Residue substitutions in a nanobody against a lasso peptide biosynthesis B2 protein

The target is the lasso peptide biosynthesis B2 protein from Halorubrum sp. Atlit-26R, or possibly one domain of it.

Target sequence: MNIWTDTERGAPGGREAIREYVDAVGDADPEINAIIERGAWRDTSPPADDVEAIGELAEAVGRTPRRCYRNAREVAGAAGRDDVRYVEGIAVPPTVPVATKHAWVEVDGSVVEVTWEDTPVPGEGTAYYGVPIELDTVLETVNDRGTDGPVITEVDR

Starting nanobody, numbered sequentially along the chain: QVQLQESGGGLVQAGGSLRLSCAASGNNIDLDFFGWYRQAPGKEREFVAGIIEVITVYADSVKGRFTISRDNAKNTVYLQMNSLKPEDTAVYYCAAAEFDDTPLYWGQGTQVTVSS

Folding the sequences together gives this model.
Amino acid sequence: MNIWTDTERGAPGGREAIREYVDAVGDADPEINAIIERGAWRDTSPPADDVEAIGELAEAVGRTPRRCYRNAREVAGAAGRDDVRYVEGIAVPPTVPVATKHAWVEVDGSVVEVTWEDTPVPGEGTAYYGVPIELDTVLETVNDRGTDGPVITEVDR
Amino acid sequence: QVQLQESGGGLVQAGGSLRLSCAASGNNIDLDFFGWYRQAPGKEREFVAGIIEVITVYADSVKGRFTISRDNAKNTVYLQMNSLKPEDTAVYYCAAAEFDDTPLYWGQGTQVTVSS
């Protein structure tokens, strides 16, 4: 399914904000281009137990504002679970109606926010469009280049 | 702690122009998002325009007529409003956030009245 079609998985009000963001960027951003090509809308209804567990890990790894790629990577690594994945994409926060590049974790395919503290559970008005990336690949890429940040343009899976 | 102060509101004839300003003051310049919202009598507050870095987003009702811009050196955001219509009449609020994060800081609001 592409970014321009609604899905039955909660077409939250934030999807339009993501489309407007993509229109505003156009072809200018290789990371956005990769996300559009490979991504999908992500489920925003995580079970409460998963939210609590990931929230404790985020606190333990020292979740840092403005460090979403680092936060997601560190939480996914600390979880050590096959059902916890690192995801890069485009997301809309709950109180700002403008999308941005972002990273988060998913538990069994459902988004758990690890950076935006005011709403660790995705709610109405939020939206997440992204690409799960194998954690080992993320770690190798970051270690090899020596810098934090998105890896979507440097990996195929 | 961030404080936002709007200015530039007033009474203007339909078809006219008005420029709103919002000056941010406080500890530093970590404000990534700036936006304008408006609230007409009896209606919910609605988003008008927003800016993160160089990306601007507009409500459909104002596209082509309103332009948001920012001056990082002055920690000020502007809303240039052209081709104003009576339905643009509202209290306009400036909003800001440190990152695409919450909560939003809000200004006091400035009244814009467009007469026919």
């Amino acid at each position: 399914m592409n970014i321009w079609t609604d899905t039955e998985r909660g077409a939250p009000g934030g999807r339009e904000a993501i489309r407007e963001y993509v229109d505003a960027v156009g072809d200018a951003d290789p990371e956005i281009n990769a996300i559009i090509e490979r991504g999908a809308w992500r489920d925003t209804s995580p079970p409460a137990d998963d939210v609590e567990a990931i929230g404790e890990l985020a606190e333990a790894v020292g979740r840092t504002p403005r460090r979403c790629y680092r936060n997601a990577r560190e939480v996914a690594g600390a979880a050590g679970r096959d059902d916890v994945r690192y995801v890069e994409g485009i997301a809309v926060p709950p109180t700002v109606p403008v999308a941005t590049k972002h990273a988060w974790v998913e538990v069994d395919g459902s988004v758990v926010e690890v950076t935006w503290e005011d709403t660790p559970v995705p709610g109405e008005g939020t939206a997440y469009y992204g690409v799960p990336i194998e954690l080992d690949t993320v770690l190798e890429t970051v270690n090899d280049r020596g810098t934090d940040g998105p890896v979507i343009t440097e990996v195929d899976r | 702690q961030v404080q936002l102060q709007e200015s530039g509101g007033g009474l203007v004839q339909a078809g006219g122009s008005l420029r709103l300003s919002c000056a941010a003051s406080g500890n530093n310049i970590d404000l990534d998002f700036f936006g304008w919202y408006r609230q007409a009598p009896g209606k919910e507050r609605e988003f008008v325009a927003g800016i993160i870095e160089v990306i601007t987003v507009y409500a459909d009702s104002v596209k082509g007529r309103f332009t948001i811009s920012r001056d990082n050196a002055k920690n000020t955001v502007y809303l240039q409003m052209n081709s104003l219509k009576p339905e643009d009449t509202a209290v306009y609020y400036c909003a800001a956030a440190e990152f695409d994060d919450t909560p939003l800081y809000w200004g006091q609001g400035t009244q814009v009245t467009v007469s026919s």

All structures and binding effects described here come from computer modelling, and none has been measured.

Round 1. The predicted effect of changing the binder's leucine 104 to tyrosine is detrimental. Leu104, in CDR3, only grazes the target's Thr95 and Val96, yet with tyrosine there the complex has no reliable placement. There may be little room for a ring, and the starting design remains the baseline.

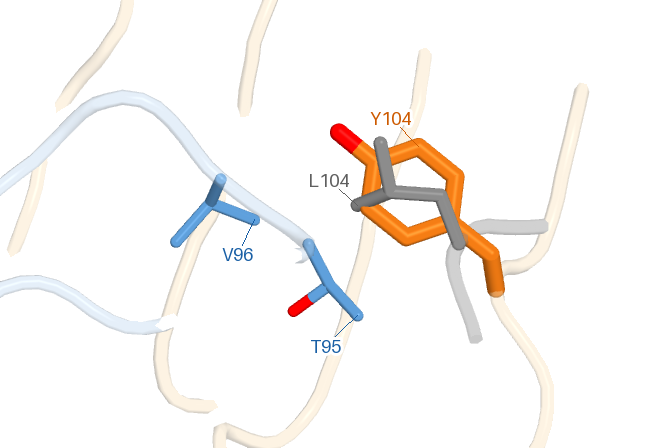
Leucine 104 to tyrosine near Thr95 and Val96, with the old side chain in gray, the new one in orange and target residues in blue. In every panel, a dashed line is a polar contact in that particular model; only those that persist from model to model count as bonds in the text.

Round 2. If you change isoleucine 52 to lysine and phenylalanine 99 to tyrosine, predicted binding goes up. In CDR2, Lys52 keeps the isoleucine's contact with the target's Val98 and adds a hydrogen bond to its Thr100. In CDR3, Tyr99 still lies against the target's Arg66 and now hydrogen-bonds to it too. The binder's Phe33 also picks up the target's Pro97. Each substitution adds a polar group without giving up packing, though I cannot divide the credit. Both enter the baseline.

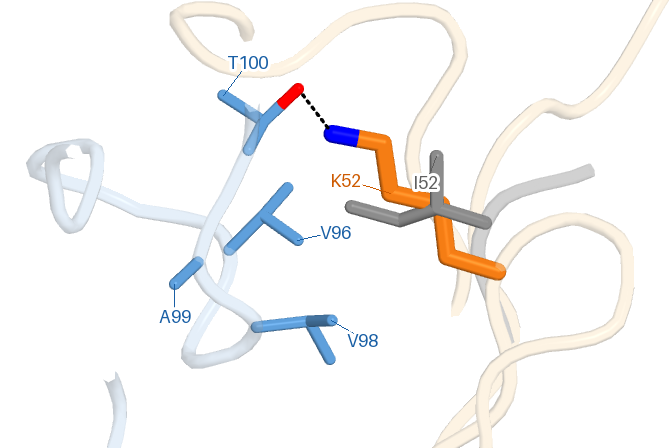
Isoleucine 52 to lysine, with target residues Val96, Val98, Ala99 and Thr100.

Round 3. With tyrosine 99 to aspartate and threonine 102 to proline, both in CDR3, computed affinity moves downward. Asp99 fails to hold the target's Arg66 despite its complementary charge. Pro102 trades a backbone hydrogen bond to the target's Thr95 for contact with Pro93 and Trp116. The binder shifts, and its Asp101 and Tyr105 hydrogen-bond to Arg66, apparently without making up the loss. Neither substitution is kept.

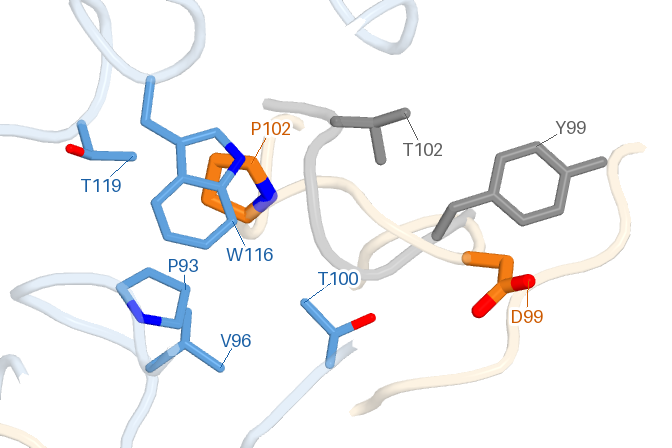
Threonine 102 to proline and tyrosine 99 to aspartate near target Pro93, Val96 and Trp116, with the old binder overlaid on the new pose.

Round 4. I'd call isoleucine 55 to serine with tyrosine 99 to aspartate a heavy loser for predicted binding. Ile55, in CDR2, rests on the target's Tyr21, Ala24 and Val25, a nonpolar patch that serine is probably too small and polar to cover. The tyrosine at Arg66 is gone as well, and no dependable pose emerges. The baseline stands.

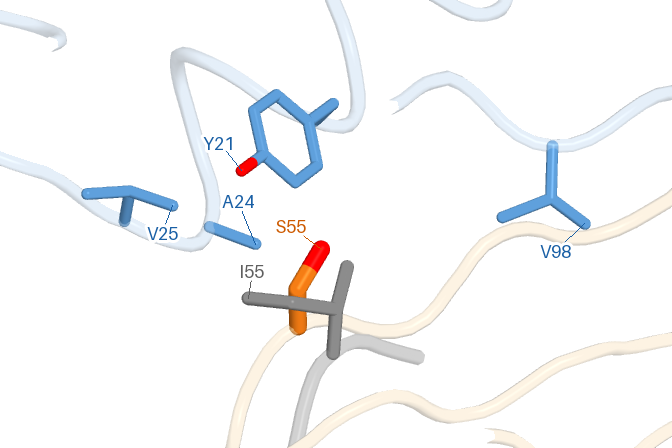
Isoleucine 55 to serine, with target residues Tyr21, Ala24, Val25 and Val98.

Round 5. If the binder undergoes isoleucine 55 to leucine and tyrosine 99 to threonine, its complex is expected to form less readily. In a shifted pose, Leu55 keeps the target's Tyr21 but exchanges Ala24 and Val25 for Glu20, while Thr99 finds no lasting partner. Either change could be responsible, and both are dropped.

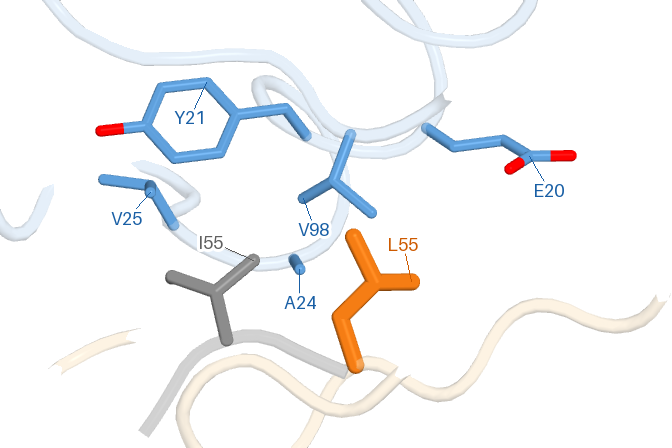
Isoleucine 55 to leucine, with target residues Glu20, Tyr21, Ala24 and Val25.

Round 6. The modelled effect of lysine 52 to tyrosine with tyrosine 99 to glutamine is severely detrimental. These replace the side chains that hydrogen-bond to the target's Thr100 and Arg66. Both newcomers can form such bonds, but perhaps not with the right geometry, and the binder no longer settles into a trustworthy position. The pair is discarded.

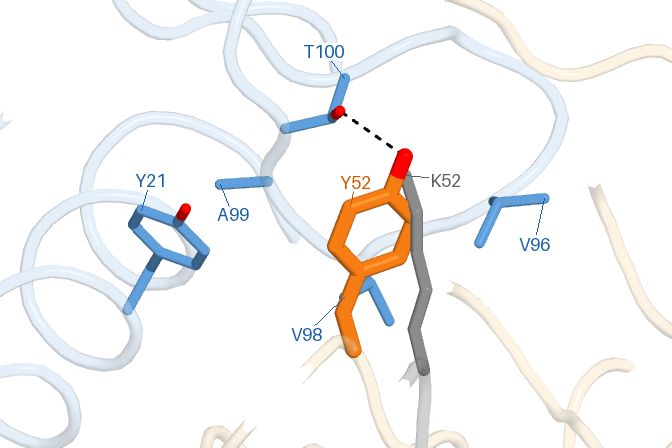
Lysine 52 to tyrosine, with target residues Tyr21, Val96, Val98 and Thr100.

Round 7. If you change phenylalanine 33 to leucine, predicted binding goes down sharply. Phe33, in CDR1, covers the target's Val96, Pro97 and Val98. Leucine is also hydrophobic but yields no convincing pose, which suggests that this loop needs the broad face of a ring. Phe33 stays.

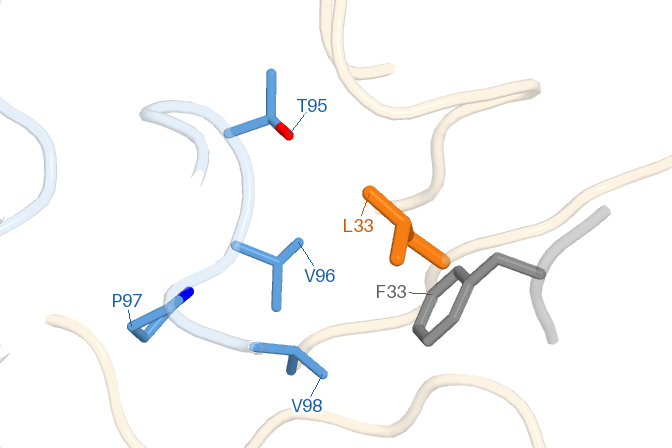
Phenylalanine 33 to leucine beside target residues Thr95 through Val98.

Round 8. Under lysine 52 to leucine, computed affinity moves far downward, and the placement becomes unreliable. Leucine cannot make the lysine's hydrogen bond to the target's Thr100. That is unlikely to be the whole story, since the original isoleucine docks without it, so leucine's shape may also fit badly against Val98. Lys52 is retained.

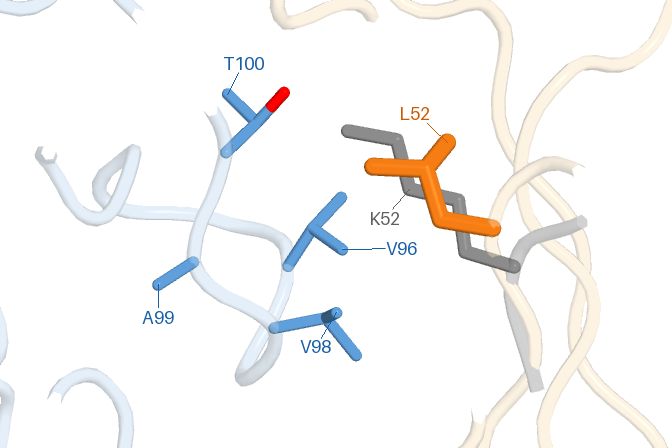
Lysine 52 to leucine, with target residues Val96, Val98, Ala99 and Thr100.

Round 9. I'd call aspartate 100 to glycine with threonine 102 to proline about neutral for predicted binding. Both original CDR3 residues make backbone hydrogen bonds to the target's Thr95, and these disappear as the pose shifts. Gly100 only brushes the surface, but Pro102 nestles against the target's Pro93, Val96 and Trp116, and the binder's Phe47 reaches the target's Pro12. Gains and losses seem to cancel, leaving the baseline unchanged.

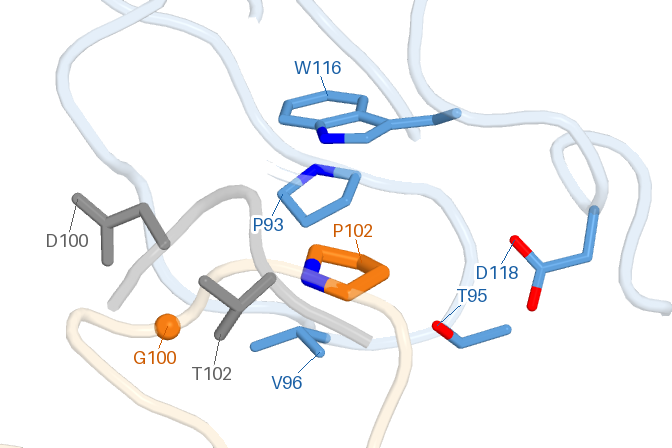
Threonine 102 to proline and aspartate 100 to glycine near target Pro93, Thr95, Val96 and Trp116, with the old binder overlaid on the new pose.

Round 10. With aspartate 101 to tryptophan and leucine 104 to isoleucine, the complex is expected to form far less readily. Asp101 lies against the target's Trp116, and Leu104 skims its Thr95. A bulky indole could crowd CDR3, as could the altered branching at 104, but without a credible pose I cannot tell which. Neither goes forward.

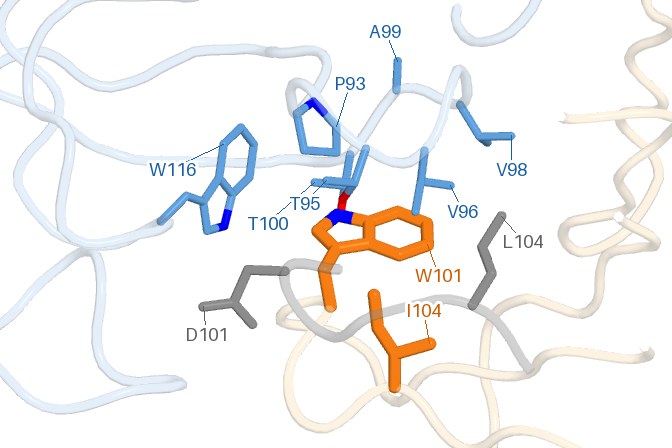
Aspartate 101 to tryptophan and leucine 104 to isoleucine, with target residues including Pro93, Thr95, Val96 and Trp116.

Round 11. The predicted effect of threonine 102 to alanine with leucine 104 to valine is unfavorable. Neither smaller residue stays in touch with the target, and the backbone hydrogen bond from 102 to the target's Thr95 goes. Alanine could still make that bond, so the loop probably sits differently, as a new contact between the binder's Pro103 and the target's Val96 also suggests. The baseline holds.

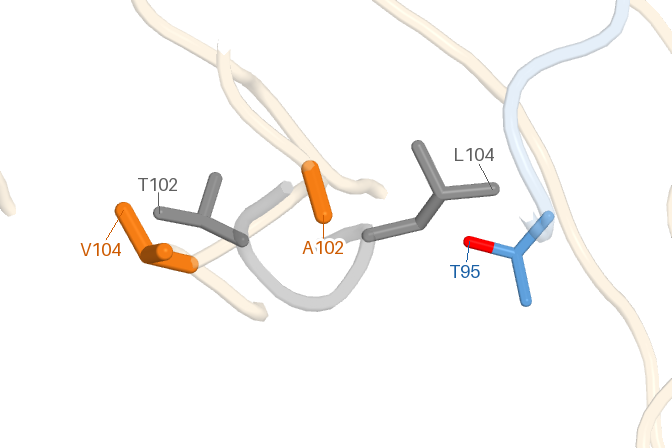
Threonine 102 to alanine and leucine 104 to valine near target Thr95.

Round 12. If you change phenylalanine 33 to asparagine and tyrosine 58 to proline, predicted binding falls steeply, with no well-defined pose. Asparagine puts a small polar group where the ring meets the target's Val96 to Val98, a likely problem given round 7. Tyr58 hardly reaches the target's Glu20, but proline could distort the end of CDR2. Both are set aside.

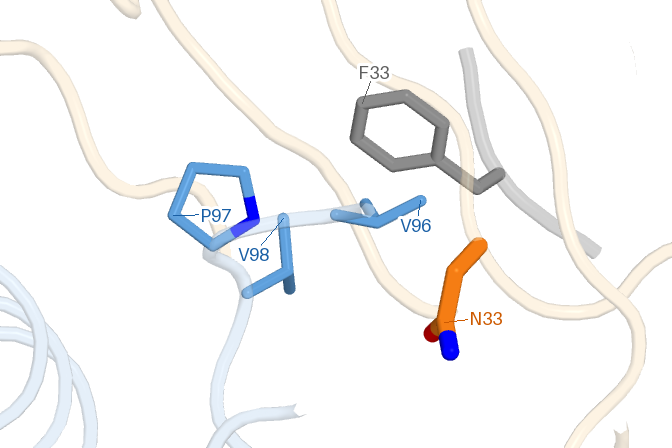
Phenylalanine 33 to asparagine, with target residues Val96, Pro97 and Val98.

Round 13. Under tyrosine 58 to asparagine and aspartate 100 to glycine, modelled affinity moves downward. Asn58 loses the faint contact with the target's Glu20, and Gly100 gives up the aspartate's hold on the target's Pro93 and Thr95. The binder shifts, and its Thr102 also lets go of Thr95, suggesting a loosened CDR3. The pair is not adopted.

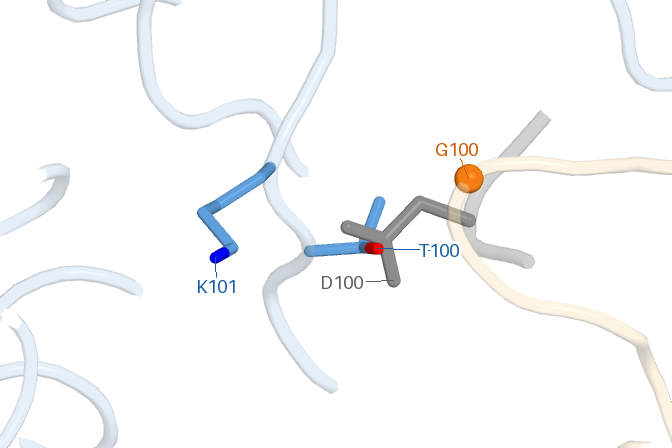
Aspartate 100 to glycine near target Thr100 and Lys101, with the old binder overlaid on the new pose.

Round 14. I'd call aspartate 100 to leucine with threonine 102 to proline a loser for predicted binding. Leu100 contacts the target's Pro93, Val96 and Thr100, but in the shifted pose Pro102 only skirts Thr95 and Asp118, and the backbone bonds to Thr95 are lost. Leucine may be taking the space that proline uses in round 9. The baseline is unchanged.

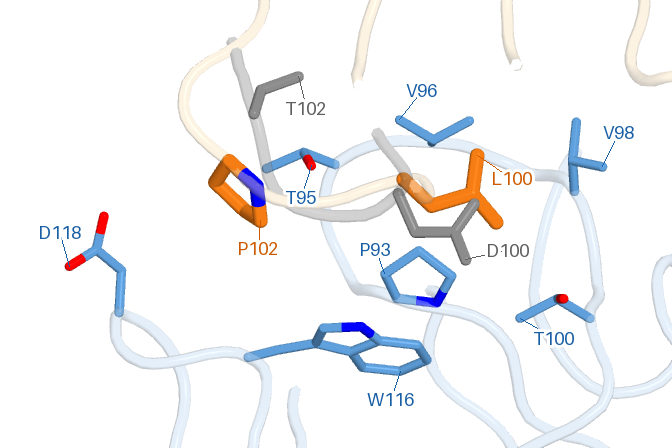
Aspartate 100 to leucine and threonine 102 to proline, with target residues including Pro93, Thr95, Val96, Thr100 and Asp118.

Round 15. If the binder undergoes aspartate 100 to glycine alone, its complex is expected to form less readily, so Asp100 stays. Glycine loses the target's Pro93 and the backbone bond to Thr95, perhaps by making the loop more flexible. This could account for round 13, and it implies that Pro102 offsets a real cost in round 9.

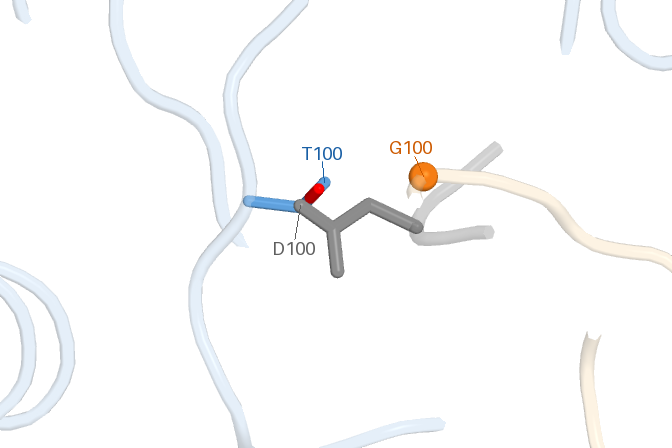
Aspartate 100 to glycine near target Thr100, with the old binder overlaid on the new pose.

Round 16. The computed effect of leucine 104 to phenylalanine is strongly detrimental. As with tyrosine, slight contact with the target's Thr95 gives way to an uncertain placement. That points to the ring itself rather than tyrosine's hydroxyl, although the sparse contacts do not show why. Leu104 remains.

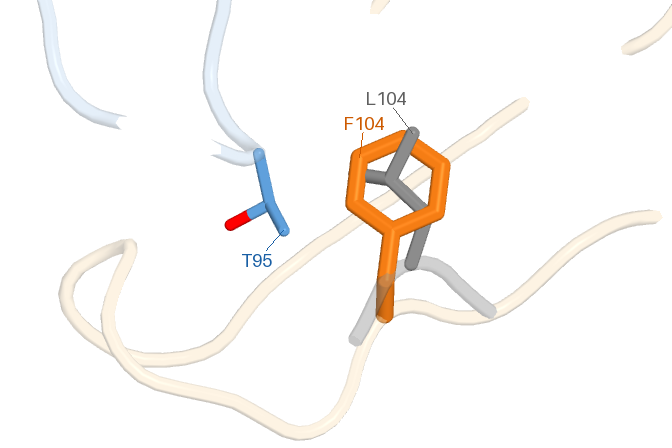
Leucine 104 to phenylalanine near target Thr95, with the variant overlaid on the earlier pose.

Round 17. If you change aspartate 30 to serine, predicted binding goes up. Asp30, in CDR1, meets the target's Arg66 in the starting design but has no persistent partner in the baseline, and serine has none either. Elsewhere, the binder's Asp100 gains a backbone-to-backbone hydrogen bond with the target's Val96. The benefit appears indirect, and the local contacts do not explain it. Ser30 joins the baseline.

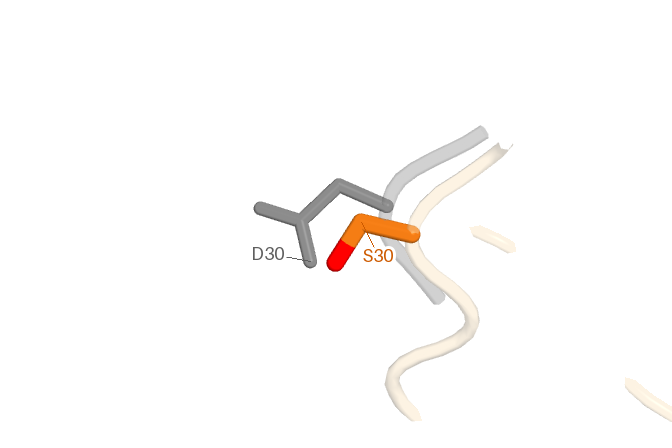
Aspartate 30 to serine, with no target residue near enough to draw.

Round 18. Under threonine 102 to proline and proline 103 to asparagine, modelled affinity moves upward. Pro102 again exchanges the bond to the target's Thr95 for Pro93 and Trp116, while Asn103 lightly touches Asp118, where Pro103 had no stable contact. As the pose shifts, the binder's Tyr37 hydrogen-bonds to the Thr95 backbone and its Glu98 forms a salt bridge with Arg66. It loses packing between Tyr99 and Arg66 and between Phe33 and Pro97, along with its Lys63 salt bridge to the target's Glu20. Moving the proline may reshape CDR3 favorably, but neither substitution is tested alone. Both are kept.

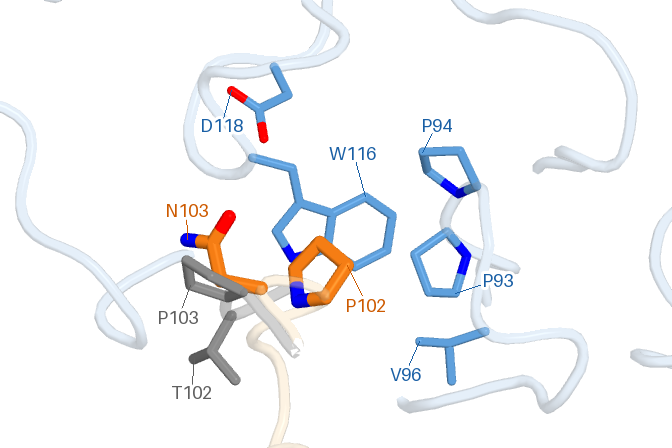
Threonine 102 to proline and proline 103 to asparagine near target Pro93, Val96, Trp116 and Asp118, with the old binder overlaid on the new pose.

The best design is that of round 18, carrying Ser30, Lys52, Tyr99, Pro102 and Asn103. It is predicted to bind far better than the start, with moderate confidence in its interface.

Final sequence: QVQLQESGGGLVQAGGSLRLSCAASGNNISLDFFGWYRQAPGKEREFVAGIKEVITVYADSVKGRFTISRDNAKNTVYLQMNSLKPEDTAVYYCAAAEYDDPNLYWGQGTQVTVSS

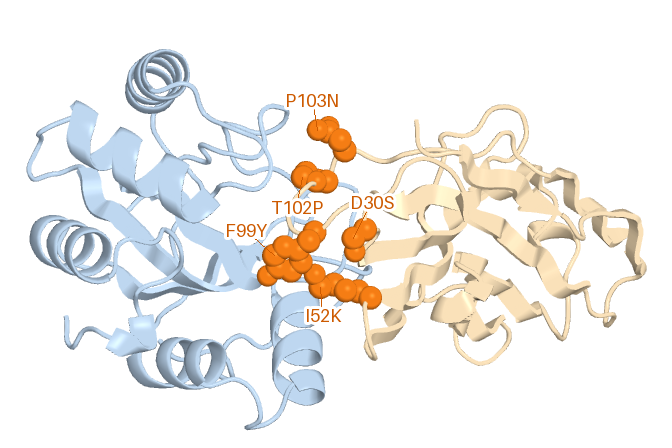
The final complex, with the target in pale blue, the binder in pale orange and side chains that differ from the start as orange spheres.

The predictions favor a binder that covers the target's Val96 to Val98 loop with nonpolar surface. That means a ring at binder position 33, supported by Phe47, Val57 and the long stem of Lys52, with Ile55 reaching across to the target's helical Tyr21 and Ala24. In the final model, the binder's acidic Glu98 and Asp101 pair with the target's Arg66, its Asp100 hydrogen-bonds to the target's His102 and Trp116, and its Pro102 sits against Pro93 and Trp116. That proline gives a net gain only in the design that also has Ser30 and Asn103.

The predictions argue against leucine at 33 or 52, glycine at 100, and an aromatic ring at 104, where leucine ends up against the target's Val96. Tyr99 also seems worth keeping, although its replacements are only tested alongside other changes and its packing against Arg66 does not survive into the final pose.